Designing a nanobody against an HPr family protein

The target is a phosphotransferase system HPr family protein from Desulfomonile tiedjei.

Target sequence: MILNYELLETKLTVSNELGLHARVATMMVQAMQNYSSQVTLVKDGVEVDARSVLGLLLLAATPGCEITVRAYGPDSEQAIQEISRLIQNEEPEKG

Starting nanobody, numbered sequentially along its chain: EVQLVESGGGVVQPGGSLRLSCVASRITVSDHSMAWYRQTPGNQRDWLATILISDDTGYADSVKGRFTVSRDNAKNTVYLQMNSLRPEDTALYYCRDGVNGYWGQGTLVTVSS

Folding the sequences together gives this model.
Amino acid sequence: MILNYELLETKLTVSNELGLHARVATMMVQAMQNYSSQVTLVKDGVEVDARSVLGLLLLAATPGCEITVRAYGPDSEQAIQEISRLIQNEEPEKG
Amino acid sequence: EVQLVESGGGVVQPGGSLRLSCVASRITVSDHSMAWYRQTPGNQRDWLATILISDDTGYADSVKGRFTVSRDNAKNTVYLQMNSLRPEDTALYYCRDGVNGYWGQGTLVTVSS
């Protein structure tokens, strides 16, 4: 394995009340447009691109489940922090 | 807030070995990737090694085959075993929690005859 950046990886619990549903998945894809790092989510051995709404929905990440987030690139720390905000916060109707 | 405390640095001759330790608090080292960096005066910190949640590891080309990262989850500690040390390995060595963006104070390694 040849790396030019630190690969970041963390376990996060989905605490959003409706899980990783269509609205959160869309928000995640939109948020990832602000970052250049490659970001994936892993659940039960399945790894999906954080920039793919269909991929995110196929994870079937319900409230209380645990996922692993992987990020690789120059802004990976900020990208992981944004993913954490989206999946651990209550309903995203807040401004 | 996360605290990382590095130790194990010292003076060693070329070809020698050292083991660095990084004791973490307020995070669980088995739930995050953890990394080692080093820095020489006037330069940016260089990534050296990462250990993933799965215990898979990755290394920069400059240290591959000579350095080994590992962890002891019971002690919440990450290690860097450094073998075949060279004068160019002289640096301040840092443990990093890249997920939360924290650095320790570093531990100094000096490789000289």
């Amino acid at each position: 394995m040849i790396l030019n950046y630190e690969l970041l990886e963390t376990k996060l619990t989905v605490s959003n009340e409706l899980g990783l549903h269509a609205r959160v998945a869309t928000m995640m894809v939109q948020a990832m447009q602000n970052y250049s790092s490659q970001v994936t989510l892993v659940k039960d051995g399945v790894e999906v691109d954080a920039r793919s709404v269909l991929g995110l929905l196929l994870l079937a990440a319900t409230p209380g489940c645990e996922i692993t987030v992987r990020a690789y690139g120059p802004d990976s720390e900020q990208a992981i922090q944004e993913i954490s905000r989206l999946i651990q916060n209550e309903e995203p109707e807040k401004g | 807030e996360v605290q990382l405390v590095e130790s194990g640095g010292g003076v060693v001759q070329p070809g020698g070995s050292l083991r660095l330790s990084c004791v973490a608090s307020r995070i669980t080292v088995s739930d995050h990737s953890m990394a080692w960096y080093r820095q020489t005066p006037g330069n940016q910190r260089d990534w050296l090694a990462t250990i993933l949640i799965s215990d898979d590891t990755g290394y920069a080309d400059s240290v591959k085959g000579r350095f080994t990262v590992s962890r002891d989850n019971a002690k919440n500690t990450v290690y860097l075993q450094m073998n075949s040390l060279r004068p160019e390995d002289t640096a301040l060595y840092y443990c990093r929690d890249g997920v939360n963006g924290y650095w320790g104070q570093g531990t100094l390694v000096t490789v000289s005859s």

All structures and verdicts on binding here are computed predictions, not measurements.

The first round puts histidine in place of Arg96 and glutamate in place of Gly101, both in the nanobody's CDR3. The variant underperforms the starting design in silico. Arg96 forms salt bridges with the target's Glu6 and Glu77, and the backbone of Gly101 hydrogen-bonds to Glu77. The variant cannot be placed reliably on the target, plausibly because it removes a positive charge and adds a negative one beside these acids.

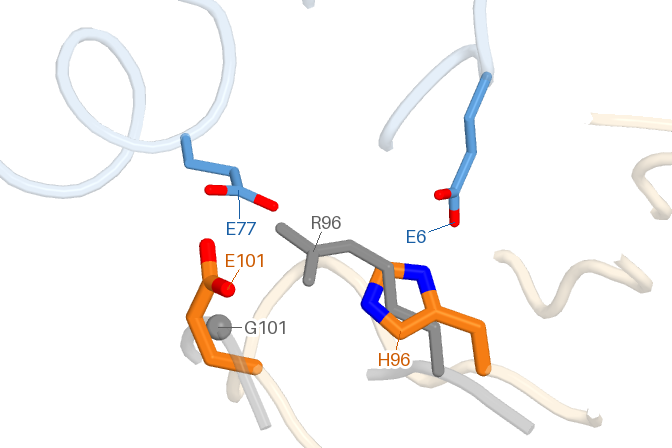
Histidine at 96 and glutamate at 101 with target Glu6 and Glu77, with old side chains gray, new ones orange and target residues blue. The close-ups each come from a single predicted structure, whose polar contacts are dashed; only those that persist from model to model count as bonds in the text.

Round two tries arginine in place of Ile53 in CDR2 and phenylalanine in place of Arg96. Predicted affinity is far lower. Ile53 lies against the target's strand at Glu9, Thr10 and Lys11, where arginine could bring like charges together, and phenylalanine cannot form the salt bridges at 96. With no dependable model of the complex, either change could be responsible.

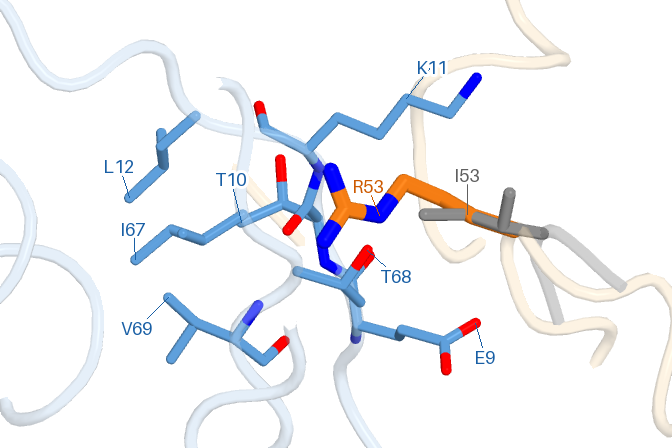
Arginine at 53, overlaid on the earlier pose, near target Glu9, Thr10 and Lys11.

Alanine in place of Ser33 in CDR1, asparagine in place of Ile53 and serine in place of Arg96 make up round three. This is expected to be a much weaker binder, and its position on the target is uncertain. Ser33 hydrogen-bonds to the target backbone at Leu7 and Glu9. The variant gives up that hydroxyl, the nonpolar surface at 53 and the charge at 96 all at once.

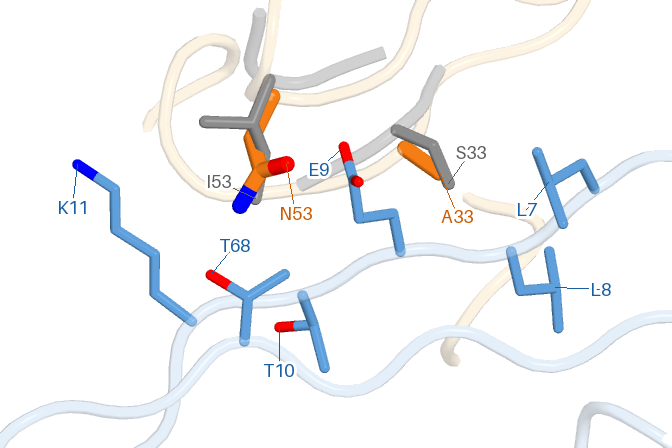
Alanine at 33 and asparagine at 53, superimposed on the earlier pose, with target Leu7 through Lys11.

With threonine in place of Gly58 in CDR2 and glutamine in place of Arg96, round four is computed to be highly unfavorable. No convincing binding mode emerges. Gly58 only grazes the target's Leu3, so suspicion falls more on position 96: glutamine is long and polar but cannot balance the charge of Glu6 and Glu77.

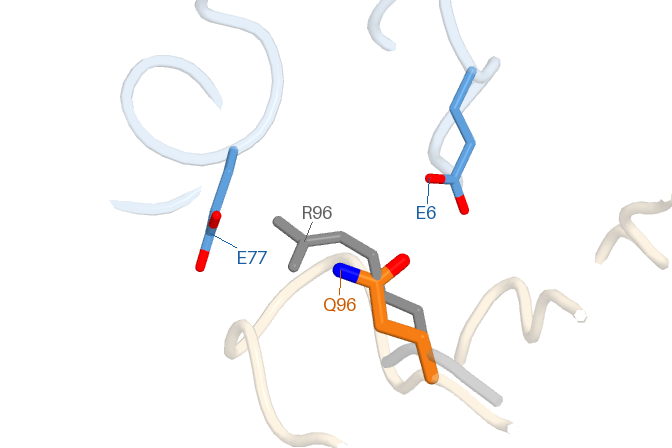
Glutamine at 96 with target Glu6 and Glu77.

Round five puts threonine in place of Ser33 and leucine in place of Ile53. The modelled interaction gets much stronger, and this becomes the best design so far. Thr33 keeps the backbone pairing with the target's Glu9 and a hydrogen bond to that residue's backbone, though the bond to Leu7 goes. Leu53 covers Glu9 to Lys11 as isoleucine did, without its backbone hydrogen bond.

Elsewhere, the binder's Asp31 settles against Lys11 and its Trp47 gains contact with the target's Asn4 and Tyr5, while several contacts with Glu6 lapse. Both changes preserve side-chain character and may adjust the fit, but the contacts do not explain so large a gain.

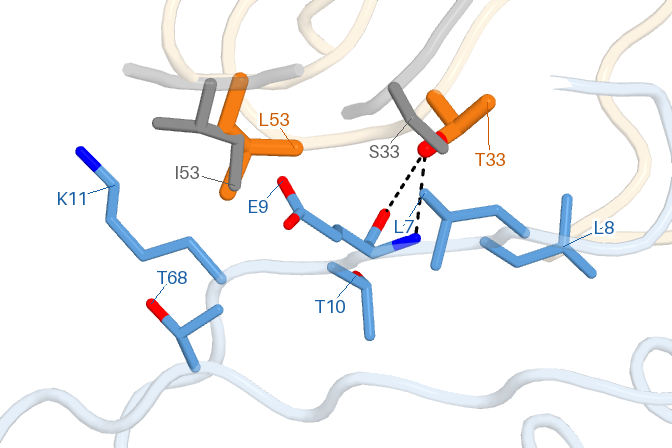
Threonine at 33 and leucine at 53 along target Leu7 through Lys11.

Lysine in place of Leu53 and valine in place of Ser54 follow in round six. Predicted affinity is much lower than for the best design so far. Ser54 hardly reaches the target's Glu9, whereas Leu53 rests on the strand. The complex is too uncertain to read, but lysine may be a poor substitute for a nonpolar contact beside the target's Lys11.

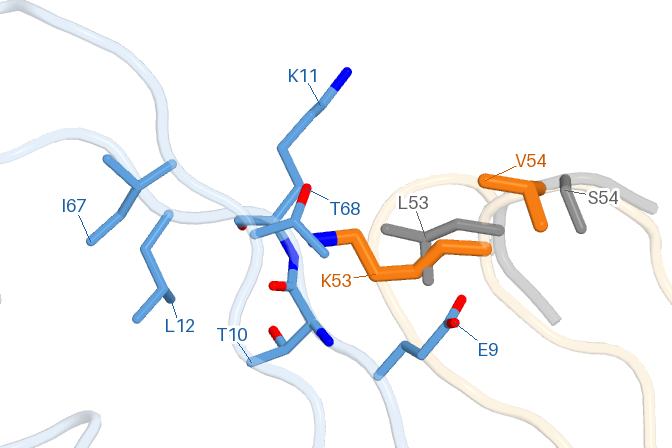
Lysine at 53 and valine at 54, laid over the earlier pose, near target Glu9, Thr10 and Lys11.

Round seven, with isoleucine in place of Leu53 and tyrosine in place of Val99 in CDR3, underperforms badly in silico and yields no trustworthy complex. Val99 touches the target's Thr10 and hydrogen-bonds through its backbone to the helix residue Gln81. Isoleucine was accommodated in the starting design, so a bulky ring between strand and helix may be the trouble, although undoing Leu53 could also contribute.

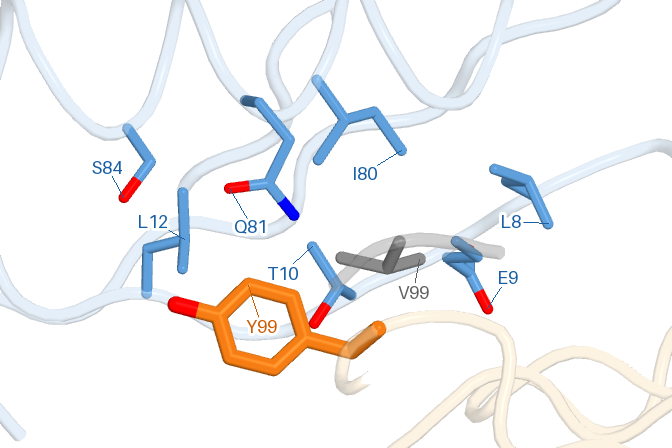
Tyrosine at 99 among target Thr10, Ile80 and Gln81.

In round eight, glutamate goes in place of Asp31 in CDR1 and proline in place of Asp56 in CDR2. The pair is computed to be very unfavorable. Asp31 holds the target's Lys11 through both backbone pairing and a salt bridge, while Asp56 merely brushes Leu3. The longer acid might misalign the salt bridge, or proline might distort CDR2; the prediction is too unsettled to tell.

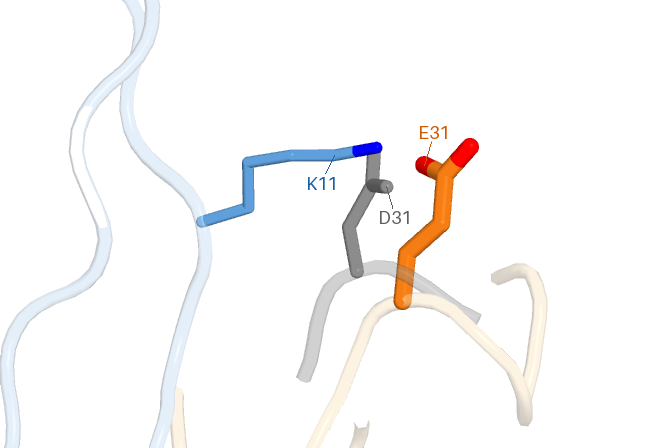
Glutamate at 31 with target Lys11.

Round nine uses isoleucine in place of Thr33 and threonine in place of Ser54. The modelled interaction gets far weaker, with no reliable placement. Position 54 has little contact to lose. Isoleucine at 33 keeps threonine's branching but adds bulk and lacks a hydroxyl, which probably matters so close to the backbone of the target's Glu9.

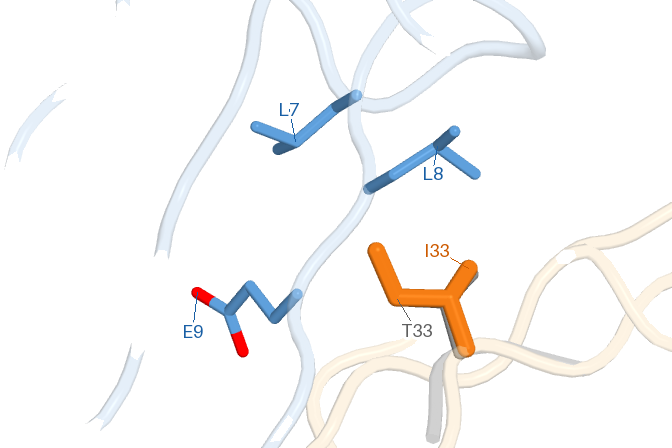
Isoleucine at 33, overlaid on the earlier pose, beside target Leu7, Leu8 and Glu9.

Round ten combines serine in place of Thr33, histidine in place of Thr50 in CDR2 and proline in place of Val99. The result is expected to be a stronger binder, and all three changes are carried forward. Thr50 touched the target's Leu3, whereas His50 lies against Glu6 and Leu7 and hydrogen-bonds to the Leu7 backbone. Pro99 keeps valine's contacts with Thr10 and Gln81 and also reaches the nonpolar Leu8 and Ile80.

Ser33 preserves the hydrogen bonds to Glu9, and the binder's Ala35 and Tyr37 regain Glu6, though a few other contacts slip. The added hydrogen bond and the compact ring between strand and helix are both plausible sources of the gain.

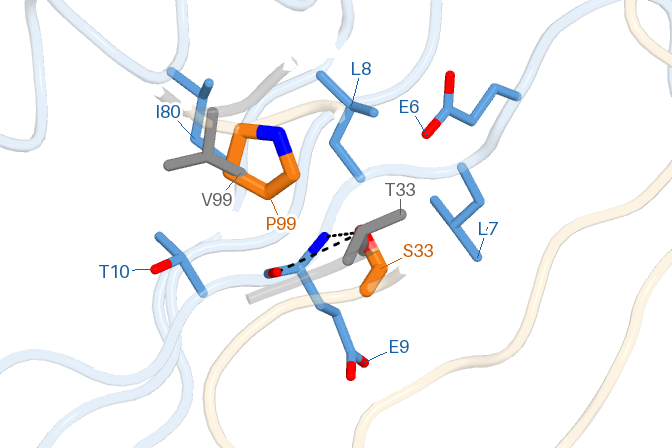
Proline at 99 and serine at 33 with target Glu6 through Thr10 and Ile80.

Threonine in place of His32 in CDR1, isoleucine in place of His50 and lysine in place of Leu53 come in round eleven. Predicted affinity is far lower, and the binding mode becomes uncertain. His32 hydrogen-bonds to the target's Thr10, and isoleucine cannot reproduce the side-chain bond from His50 to Leu7. Lysine at 53 again accompanies a loss, though it is never tested alone.

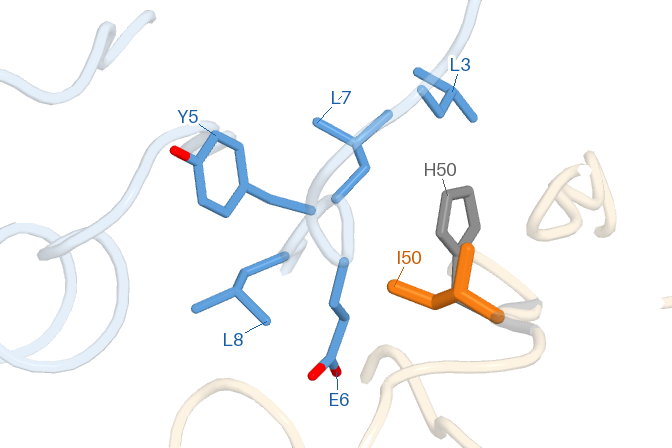
Isoleucine at 50, superimposed on the earlier pose, near target Leu3, Glu6 and Leu7.

Round twelve puts threonine in place of Leu52 in CDR2 and proline in place of Leu53. It underperforms by a wide margin in silico. Thr52 still touches the target's Leu7 and Glu9, Pro53 still touches Glu9 and Lys11, and the binder's Ser33 and Ser54 even gain hydrogen bonds. However, proline has no amide hydrogen, and the backbone bond from 53 to Glu9 disappears. Round five gained despite losing that bond, so the smaller nonpolar surfaces may matter more.

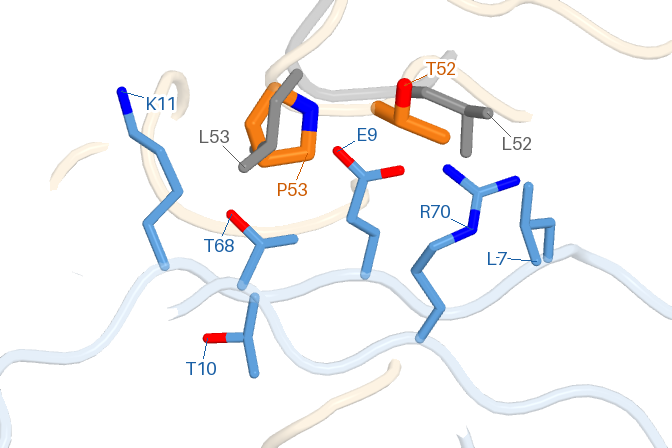
Threonine at 52 and proline at 53 with target Leu7, Glu9 and Lys11.

For round thirteen, tyrosine in place of Leu52 and alanine in place of Gly98 in CDR3 are computed to be strongly unfavorable. Leu52 sits on the target's Leu7 and Glu9, and Gly98 skims Glu6, Leu8 and Glu77. Both changes add bulk, so crowding is possible, but there is no credible complex in which to check.

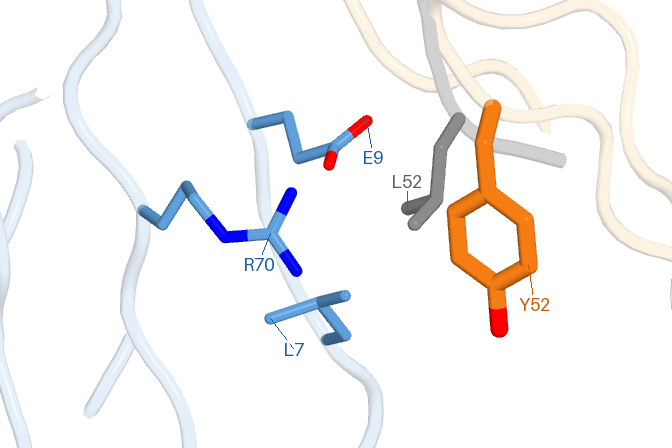
Tyrosine at 52 near target Leu7, Glu9 and Arg70.

Round fourteen brings tryptophan in place of Asp31, aspartate in place of Ser33 and phenylalanine in place of Leu52. The variant is expected to be a far weaker binder and finds no clear seat on the target. Tryptophan cannot form the salt bridge to the target's Lys11, aspartate adds negative charge beside Glu9, and phenylalanine enlarges the side chain resting on Leu7. Any of these could be costly.

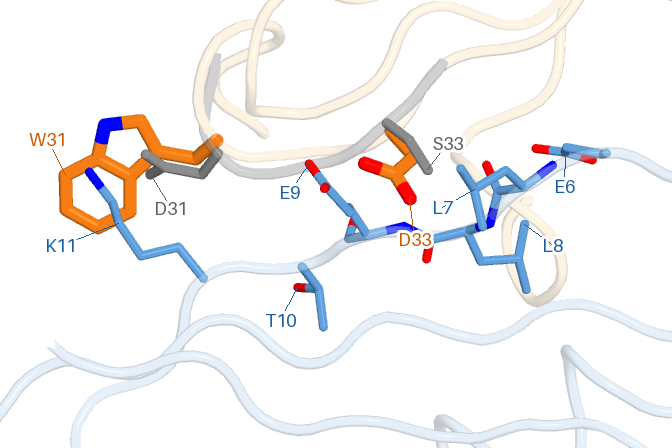
Tryptophan at 31 and aspartate at 33, laid over the earlier pose, along target Glu6 through Lys11.

With isoleucine in place of Leu52, valine in place of Leu53 and arginine in place of Pro99, the modelled interaction gets much weaker in round fifteen. The complex is again ill-defined. The CDR2 changes stay nonpolar but branch closer to the backbone, while arginine puts a long charged chain where proline meets the target's Leu8 and Ile80, which looks the greater mismatch.

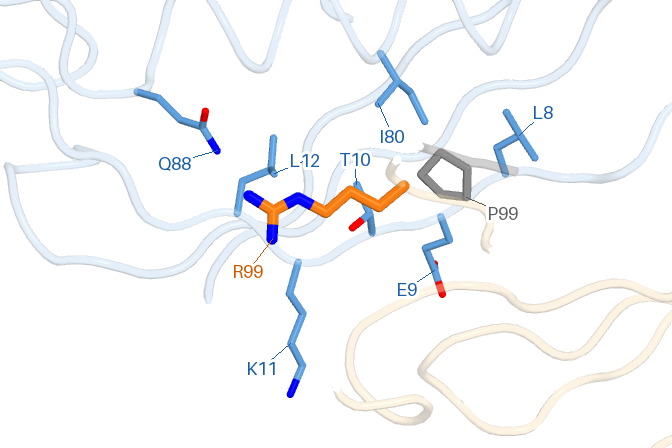
Arginine at 99 among target Leu8, Thr10 and Ile80.

Round sixteen tests tryptophan in place of Gly98 and asparagine in place of Pro99. Predicted affinity is much lower, and no arrangement is convincing. The light contacts of Gly98 need not mean spare room for a large ring, and polar asparagine is probably a poorer partner than proline for the target's Leu8 and Ile80.

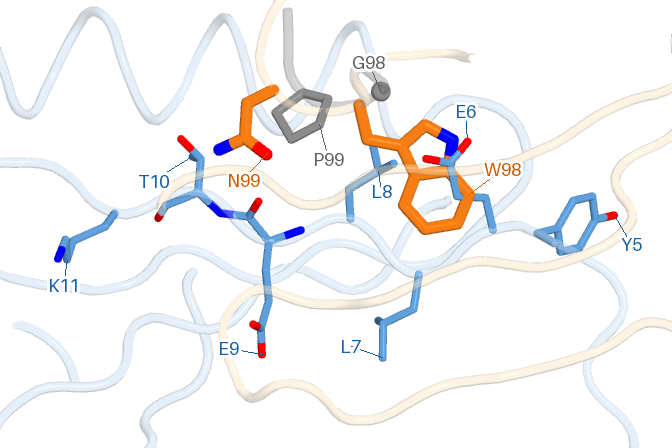
Tryptophan at 98 and asparagine at 99, overlaid on the earlier pose, with target Tyr5 through Lys11.

Phenylalanine in place of both Ser33 and Leu52, in round seventeen, is computed to be highly unfavorable. The variant cannot be positioned with confidence. Both original residues lie against the target's Glu9, and the rings may hold the binder too far from this strand for backbone pairing, besides removing the serine hydroxyl.

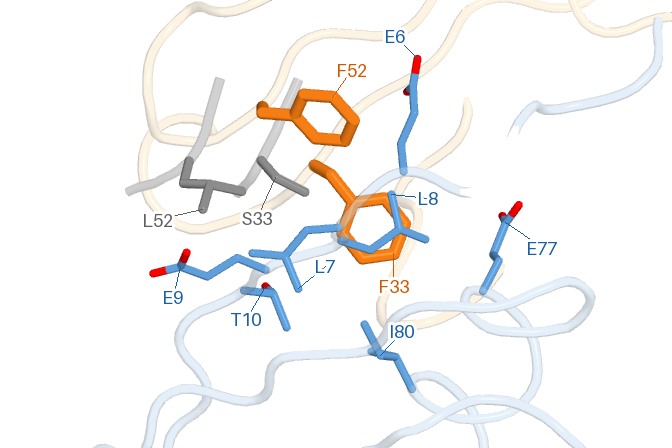
Phenylalanines at 33 and 52 with target Leu7, Leu8 and Glu9.

Round eighteen puts arginine in place of Gly58 and leucine in place of Gly101. The variant underperforms in silico. Arg58 finds no lasting partner, while Leu101 presses against the target's Glu77 and Gln81, which glycine only skirted. The binder's Ser33 gains a hydrogen bond to Leu7, but its Asn100 loses a backbone bond to Gln81 and its Trp47 leaves Tyr5. Leucine on this polar helix face may displace more than it contributes.

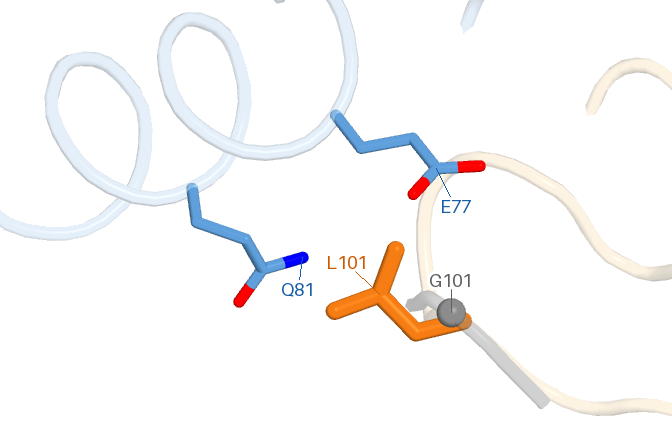
Leucine at 101 with target Glu77 and Gln81.

Round nineteen has valine in place of His32 and lysine in place of Arg96. The modelled interaction gets stronger, and both changes are kept. Lys96 retains the salt bridges to the target's Glu6 and Glu77, unlike what would be expected of the largely uncharged replacements tried earlier. Val32 gives up the hydrogen bond to Thr10 and makes only slight contact, while the binder's Pro99 shifts from Leu8 toward Glu9. These contacts do not account for the gain, but they suggest that charge at 96 matters more than the bond from 32.

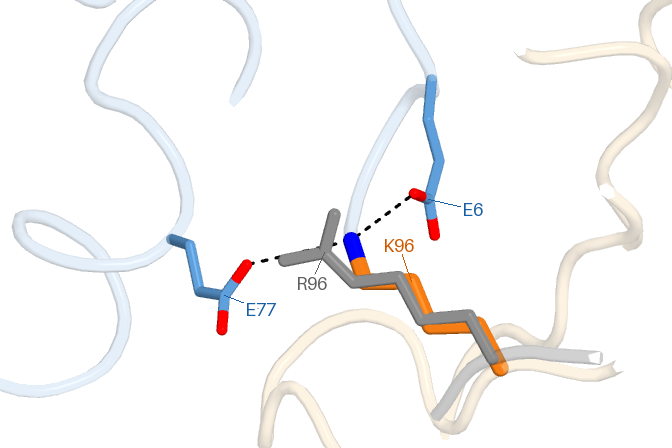
Lysine at 96 with target Glu6 and Glu77.

This last variant is the best overall, with a confidently modelled interface and far higher predicted affinity than the start. It differs from the starting nanobody by Val32, His50, Leu53, Lys96 and Pro99.

Final sequence: EVQLVESGGGVVQPGGSLRLSCVASRITVSDVSMAWYRQTPGNQRDWLAHILLSDDTGYADSVKGRFTVSRDNAKNTVYLQMNSLRPEDTALYYCKDGPNGYWGQGTLVTVSS

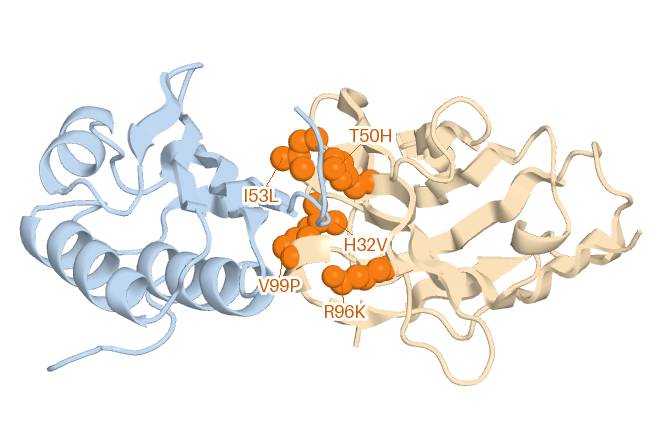
The whole final complex, with the target pale blue, the binder pale orange and side chains that differ from the start as orange spheres.

Since every round combines changes, the preferences at single positions remain inferences. The predictions favor a binder that pairs its backbone with the target's strand at Glu9 and Lys11, using a small hydroxyl side chain at 33 and aspartate at 31. They favor lysine or arginine at 96 to bridge the target's Glu6 and Glu77, histidine at 50 to reach the Leu7 backbone, and leucines at 52 and 53 to cover the strand. A compact nonpolar residue at 99, proline in the best design, suits the space by Thr10 and Ile80, with the backbone of 99 and 100 bonding to Gln81. Framework Ala35, Tyr37 and Trp47 complete the interface around the target's Leu3, Tyr5 and Glu6.

The predictions disfavor variants that remove the positive charge at 96, put aromatic rings at 33 or 52, place charge or proline at 53, bring large or polar side chains to 99, or replace the glycines at 98 and 101.